# Designing a Helical Binder for a CIA30 Family Protein

## The target and its site

The target is a CIA30 family protein from the bacterial order Rhodobacterales, and the sequence used may be one domain of it. The family is named after a protein that helps assemble respiratory complex I.

Target sequence: MQSITAFTWRYAADTVMGGVSTGRGWVEDGVLRLQGTVSTANNGGFIQIRADLPHGLSGDAVHLRVRGNGERYFVHLRSIHSTRPWLSYRAGFDTGPEWAEVTLPLGAFSPSRDPLPAQIRAEDVRSIGIVAYGRDHDADVRVSHIGV

The binder is a 76-residue helical minibinder.

Starting binder sequence: GLEKFVQELLDLAFMKYENSPKYGKAIRVLADKMDDPEEFKKLVKKVEGKSEEEIIKFLIKWTMEELEEIAKKLNQ

A model of the two together, with the target as the first chain:
Amino acid sequence: MQSITAFTWRYAADTVMGGVSTGRGWVEDGVLRLQGTVSTANNGGFIQIRADLPHGLSGDAVHLRVRGNGERYFVHLRSIHSTRPWLSYRAGFDTGPEWAEVTLPLGAFSPSRDPLPAQIRAEDVRSIGIVAYGRDHDADVRVSHIGV
Amino acid sequence: GLEKFVQELLDLAFMKYENSPKYGKAIRVLADKMDDPEEFKKLVKKVEGKSEEEIIKFLIKWTMEELEEIAKKLNQ
Repeated sequence: MQSITAFTWRYAADTVMGGVSTGRGWVEDGVLRLQGTVSTANNGGFIQIRADLPHGLSGDAVHLRVRGNGERYFVHLRSIHSTRPWLSYRAGFDTGPEWAEVTLPLGAFSPSRDPLPAQIRAEDVRSIGIVAYGRDHDADVRVSHIGV
Repeated sequence: GLEKFVQELLDLAFMKYENSPKYGKAIRVLADKMDDPEEFKKLVKKVEGKSEEEIIKFLIKWTMEELEEIAKKLNQ
């Protein structure tokens, strides 16, 4: 697993496209933090932080070292071979107040729409995101390491 | 590059609208249209030369106009 400091992280929220969620994403003391209030008002419902993976994944799973506020979060992956701007593969994970390792096998990721290849290939992954999504809730999740 | 930026903004638009009761079906139809590389290239060309802020504002308006037109057709 690599420290999250090996990657360049960029925050985005539904406000970019007219939503009303609030939040921030940043790196502090070797820890990636995503924090805010997710609101589904105004057809929204997400905050996220993403990094490019120019060399894809080296294995058959995404590994994370995480802690959070008891809410469920998602990993979003995008492929280099997608000709569609909205294609992603998604898998969720739960959080507790203590640091824990989470393993998300690539086979557990679901494509964002039909028709998509059922399975994303590790070598084809080009970005990874940590996402708070889909309902009204407070987000507070931290990531120290990612195995990609 | 410009195409990647537009792709990221459309991904955010899809995430925003996909669970909308009013626009969820419409955003999926719009996604199917934008699967055509020529349709995507036309959109990218409309925003060439704009600043990132201008592109964002354009895509907010463009997406809503497309969704409203599609949603109207779906309700007929």

Every structure and every outcome here was computed by a prediction model; nothing was measured in an assay.

The site is mixed in character. Target residues A12, V16, M17 and F46 form a nonpolar patch. Beside it lie polar loop residues such as N42 and N43, and beyond these a loop running from T83 to L87, which includes P85 and W86. Arginines R78, R90 and R113 add positive charge. In the starting model, the binder's first helix covered most of this surface, and its second helix reached W86 and R113. Each round below compares a swap with the template, meaning the best design up to that point.

## Round 1: L10N

Per the model, L10N appeared to be neutral for binding, so the template stayed as it was. Binder residue L10, on helix 1, had packed against the target's P85 and W86. N10 kept the contact with W86 and added a hydrogen bond to it from its own backbone, but lost P85. Retaining W86 may have offset the loss of a nonpolar side chain.

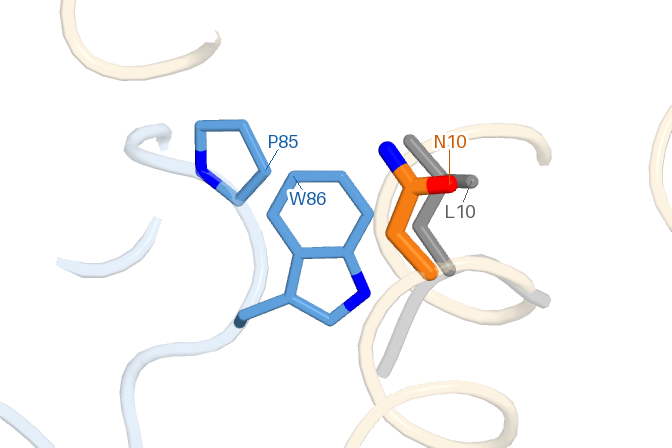
Close-up of L10N, with the old side chain in gray, the new one in orange and target residues P85 and W86 in blue. These views use one predicted model apiece and draw its polar contacts as dashes; a bond that most other predictions lack is treated as absent in the text.

## Round 2: D11E

D11E, binder against target: predicted to be no real change from the template, which was kept. D11, also on helix 1, had sat against the target's W86. The longer E11 made only marginal contact with R78, P85 and S88, while binder residue L9 lost its packing on M17 and S20 gained packing on N43. Both side chains carry the same negative charge, which may be why little changed.

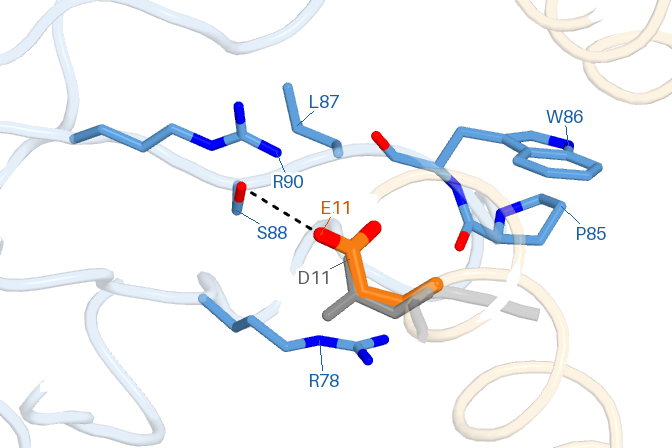
Close-up of D11E, with target residues R78, P85, W86, L87, S88 and R90.

## Round 3: M15D

The binder was changed by M15D, and what followed for predicted binding was a severe impairment; M15 stayed in the template. On helix 1, M15 had packed against the target's F46 and H76. With D15 the model settled on no reliable binding arrangement, so there were no new contacts to compare. A likely reason is that a charged side chain is a poor partner for the aromatic ring of F46.

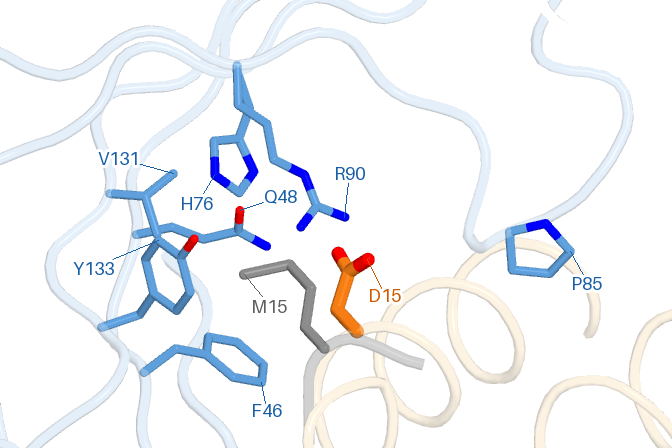
Close-up of M15D, with target residues F46, Q48, H76, P85, R90, V131 and Y133.

## Round 4: L12R

The L12R variant, modelled in complex with the target, was seemingly a far weaker binder, and the swap was dropped. L12, in the middle of helix 1, had nestled against target residues A12, V16 and F46. Again the model gave no dependable pose for the variant. Arginine probably placed a positive charge where the target offers mainly nonpolar surface.

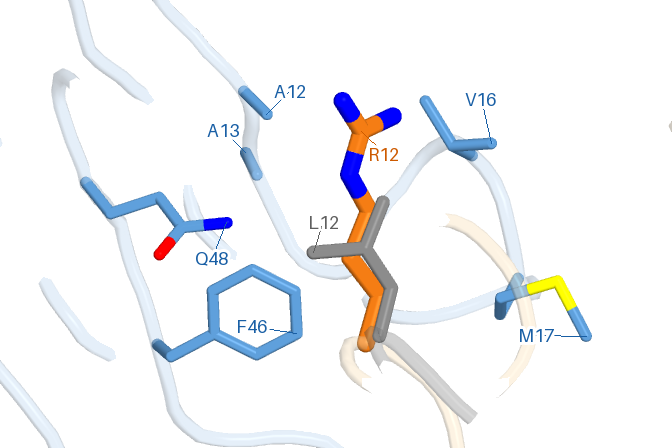
Close-up of L12R, with target residues A12, A13, V16, M17, F46 and Q48.

## Round 5: Y17S

For the Y17S variant, the predicted strength of binding shrank greatly, so Y17 was retained. This tyrosine, near the end of helix 1, had packed against the target's N43. S17 yielded no trustworthy pose. Serine is much smaller and has no aromatic ring, so it probably could not replace that packing.

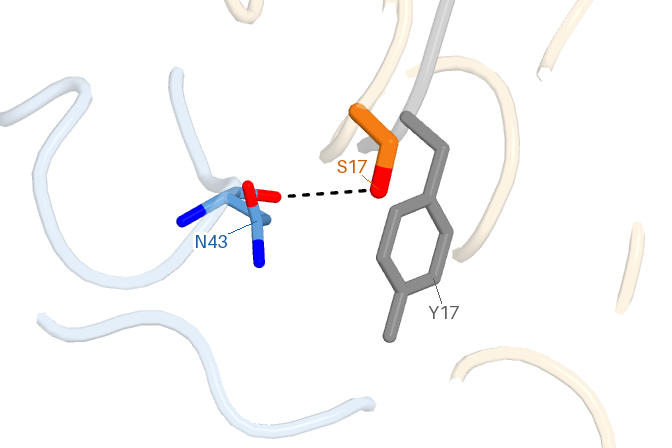
Close-up of Y17S, with target residue N43.

## Round 6: L10R

Per the model, L10R appeared to compromise binding badly, and the template was unchanged. The starting contacts were those of round 1: L10 against the target's P85 and W86. This time no convincing pose emerged. Since the neutral asparagine had been tolerated here, the trouble with arginine was more likely its bulk or charge than the loss of leucine itself.

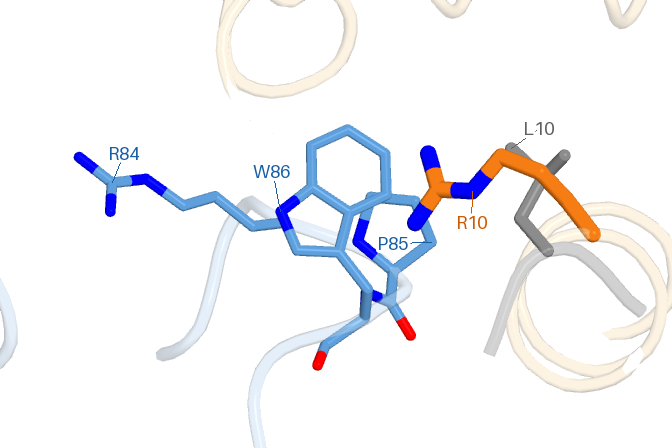
Close-up of L10R, laid onto the earlier design's pose, with target residues R84, P85 and W86.

## Round 7: E18Q

E18Q, binder against target: predicted to be a steep regression from the template, so E18 stayed. At the end of helix 1, E18 had formed a salt bridge with the target's R90 and both hydrogen bonded to and packed against Y133. The model found no firm pose for Q18. Glutamine is close to glutamate in size but uncharged, so the lost salt bridge is the likeliest explanation.

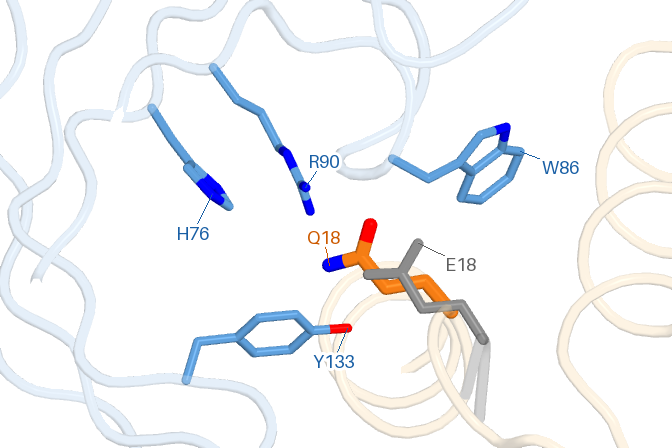
Close-up of E18Q, with target residues H76, W86, R90 and Y133.

## Round 8: Q7Y

The binder was changed by Q7Y, and what followed for predicted binding was no net effect; the template was kept. Q7, on helix 1, had packed against the target's P85. Y7 still did, and its side chain added a hydrogen bond to the backbone of T83. Elsewhere, binder residue F40 lost its own contact with P85. That gain and loss may have roughly cancelled.

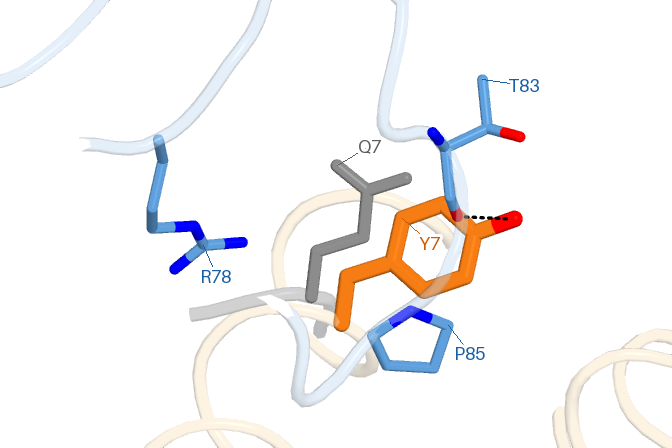
Close-up of Q7Y, with target residues R78, T83 and P85.

## Round 9: E18Y

The E18Y variant, modelled in complex with the target, was seemingly a far weaker binder, and E18 was again retained. The template's E18 paired with the target's R90 and contacted Y133. With Y18, no pose could be relied on. Tyrosine can form hydrogen bonds but is normally uncharged, so, as with glutamine, the missing negative charge opposite R90 probably mattered.

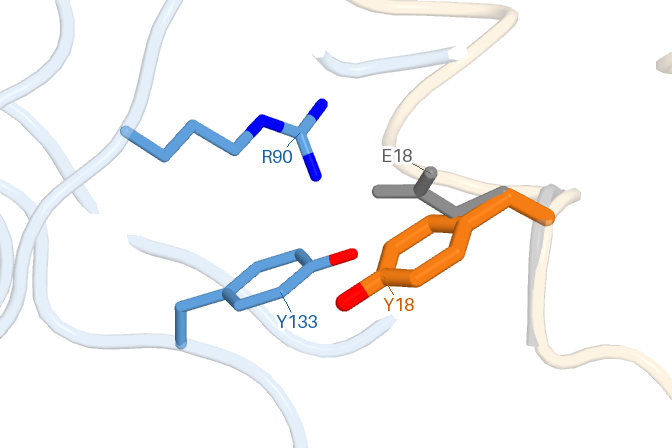
Close-up of E18Y, laid onto the earlier design's pose, with target residues R90 and Y133.

## Round 10: K16R

For the K16R variant, the predicted strength of binding grew greatly, and R16 was carried forward into a new template. K16, on helix 1, had packed against the target's M17, G18 and N43, with a hydrogen bond to the backbone of N42. R16 packed against D14, M17 and G18, and its side chain hydrogen bonded to the backbone of M17, G18, N42 and N43. Arginine keeps lysine's positive charge but can make more hydrogen bonds, which probably suits this loop.

Other contacts shifted too. Binder residue E8 gained a salt bridge with R78 and packing on P85, and Q7 gained a hydrogen bond to R84. L10 lost P85, F14 lost R113 and A31 lost its packing on W86.

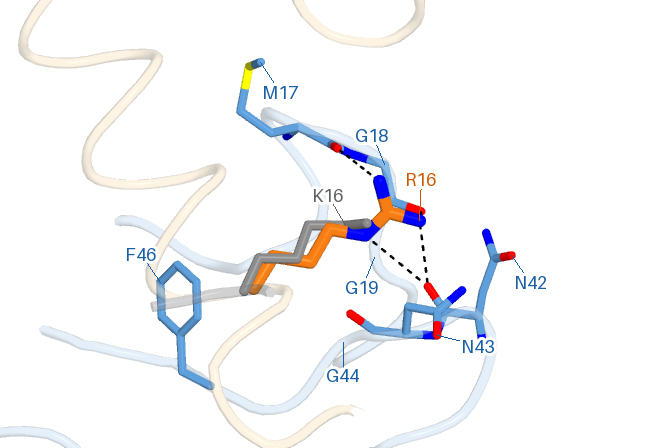
Close-up of K16R, with target residues M17, G18, G19, N42, N43, G44 and F46.

## Round 11: M15Y

Per the model, M15Y appeared to compromise binding severely, so the R16 template stood. M15 had packed against the target's F46 and H76, and Y15 gave no settled pose. Tyrosine is aromatic and uncharged, so charge cannot be the reason here as it might be for aspartate. Its rigid bulk or its polar hydroxyl may have been at fault.

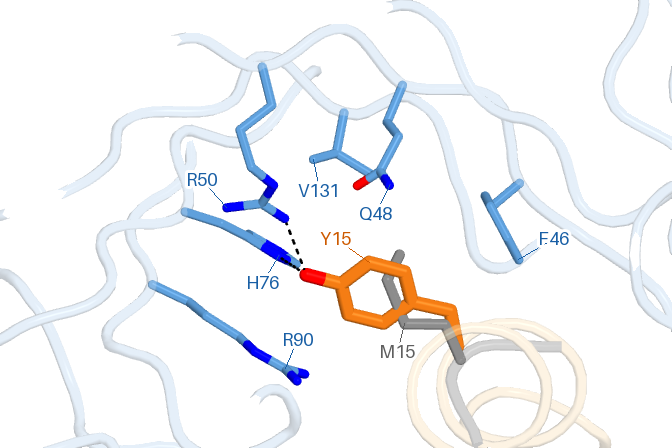
Close-up of M15Y, with target residues F46, Q48, R50, H76, R90 and V131.

## Round 12: Y17N

Y17N, binder against target: predicted to be a sharp regression from the template, which was kept. Y17 had packed against the target's N43, and N17 produced no credible pose. Like serine, asparagine is polar, smaller than tyrosine and without a ring, so the same loss of aromatic packing could account for both results.

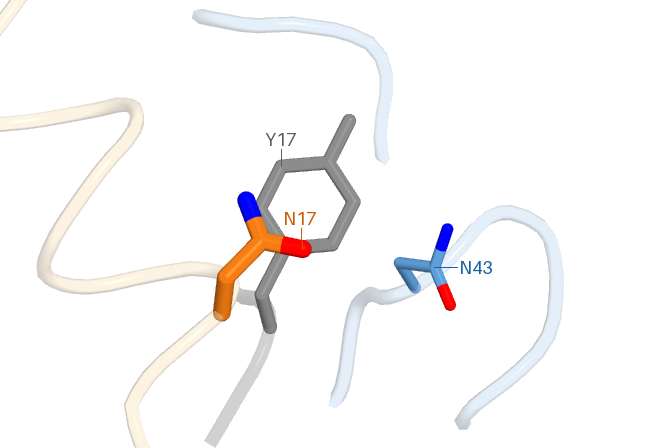
Close-up of Y17N, with target residue N43.

## Round 13: D11E

The binder was changed by D11E, now alongside R16, and what followed for predicted binding was an impairment; D11 stayed. In this template, D11 formed a salt bridge with the target's R78 and packed against P85 and W86. E11 bridged both R50 and R78 but lost W86. Nearby, E8 lost its salt bridge with R78 and its packing on P85, and Q7 lost its hydrogen bond to R84. The longer side chain may have gained one charge contact at its neighbors' expense.

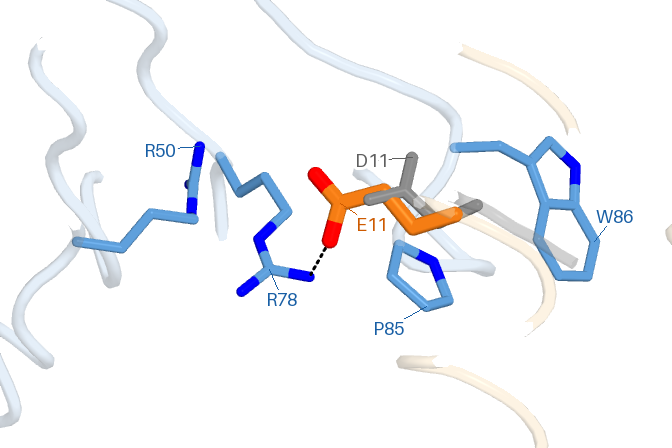
Close-up of D11E in the R16 template, with target residues R50, R78, P85 and W86.

## Round 14: L12K

The L12K variant, modelled in complex with the target, was seemingly a far weaker binder, and L12 was retained. L12 had packed against target residues A12, V16 and F46. K12 kept V16 and F46 but lost A12, while Q7's hydrogen bond to R84 and E18's to Y133 also disappeared. As with arginine, a positive charge was probably costly against this nonpolar patch.

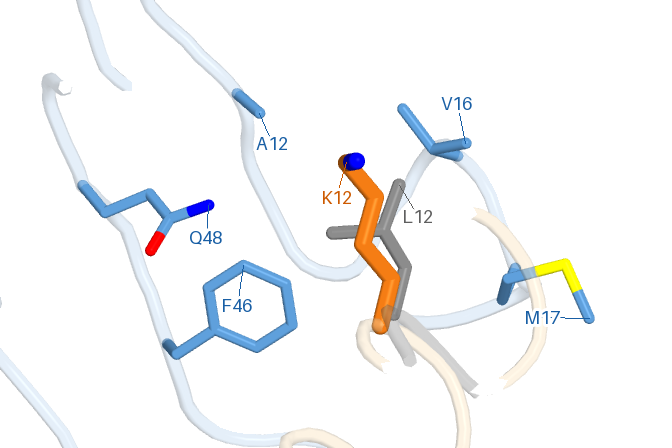
Close-up of L12K, with target residues A12, V16, M17, F46 and Q48.

## Round 15: D35M

For the D35M variant, the predicted strength of binding grew plainly, and M35 joined R16 in the template. D35, on helix 2, had formed a salt bridge with the target's R113 and a hydrogen bond to W86. M35 gave these up and packed against R84, W86 and L87. Binder residue A31 gained a backbone hydrogen bond to W86, and Q7 exchanged its hydrogen bond to R84 for packing. A flexible nonpolar side chain probably suits W86 and L87 better than a charged one.

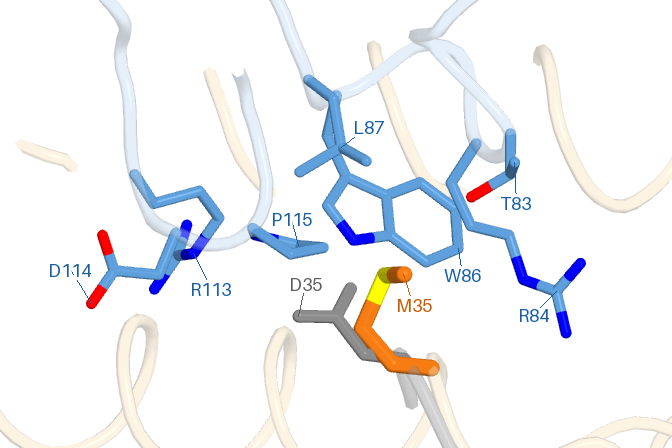
Close-up of D35M, with target residues T83, R84, W86, L87, R113, D114 and P115.

## Round 16: L12Y

Per the model, L12Y appeared to compromise binding, though less drastically than the charged swaps at this position, and L12 stayed. Y12 kept all of leucine's contacts, with the target's A12, V16 and F46, and added M17. Binder residue M15, however, lost H76. The listed contacts do not fully explain the result; tyrosine's extra bulk may have disturbed the neighboring fit.

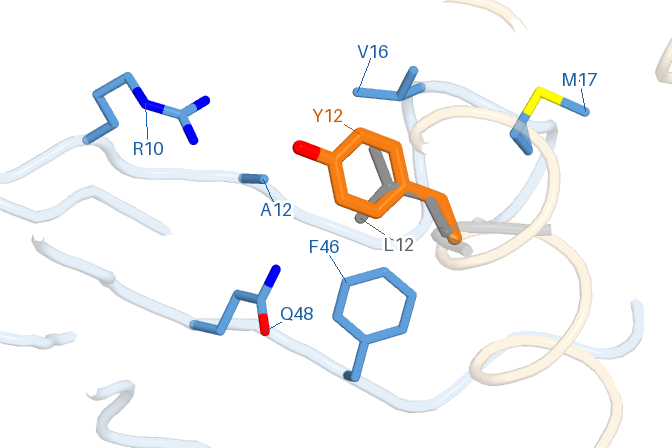
Close-up of L12Y, with target residues R10, A12, V16, M17, F46 and Q48.

## The final design

The overall best was the starting binder with K16R and D35M, predicted to bind far better than the start.

Final binder sequence: GLEKFVQELLDLAFMRYENSPKYGKAIRVLADKMMDPEEFKKLVKKVEGKSEEEIIKFLIKWTMEELEEIAKKLNQ

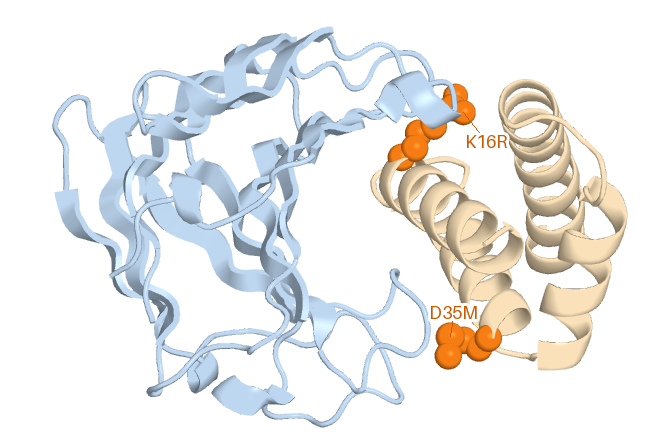
The whole final complex, with the target in pale blue, the binder in pale orange and the side chains that differ from the start as orange spheres.

## What this target wants from a binder

The predictions favor a first helix that carries most of the interface. At position 12, facing the target's A12, V16 and F46, they favor leucine: lysine and arginine fared very badly, and tyrosine fared worse than leucine. At position 15, against F46 and H76, methionine outperformed both aspartate and tyrosine, so a flexible nonpolar side chain seems best.

Position 16 favors arginine, which can hydrogen bond to the backbone around M17, G18 and N42. Position 17 seems to need tyrosine's ring against N43, since neither small polar replacement held up. Position 18 favors glutamate, whose negative charge pairs with R90.

The loop around P85 and W86 is more forgiving, within limits. Position 10 accepted asparagine but not arginine, and position 7 accepted tyrosine. Aspartate is the safer choice at position 11, because glutamate was neutral in the first template but worse beside R16. On helix 2, position 35 favors methionine against R84, W86 and L87, even at the cost of a salt bridge. In the final model D32 still pairs with R113, though that position was never varied.

The predictions advise against placing charge on the nonpolar patch, removing the charge opposite R90, or trimming the tyrosine beside N43. They also suggest that a new contact is no guarantee of tighter predicted binding, because its neighbors may lose theirs.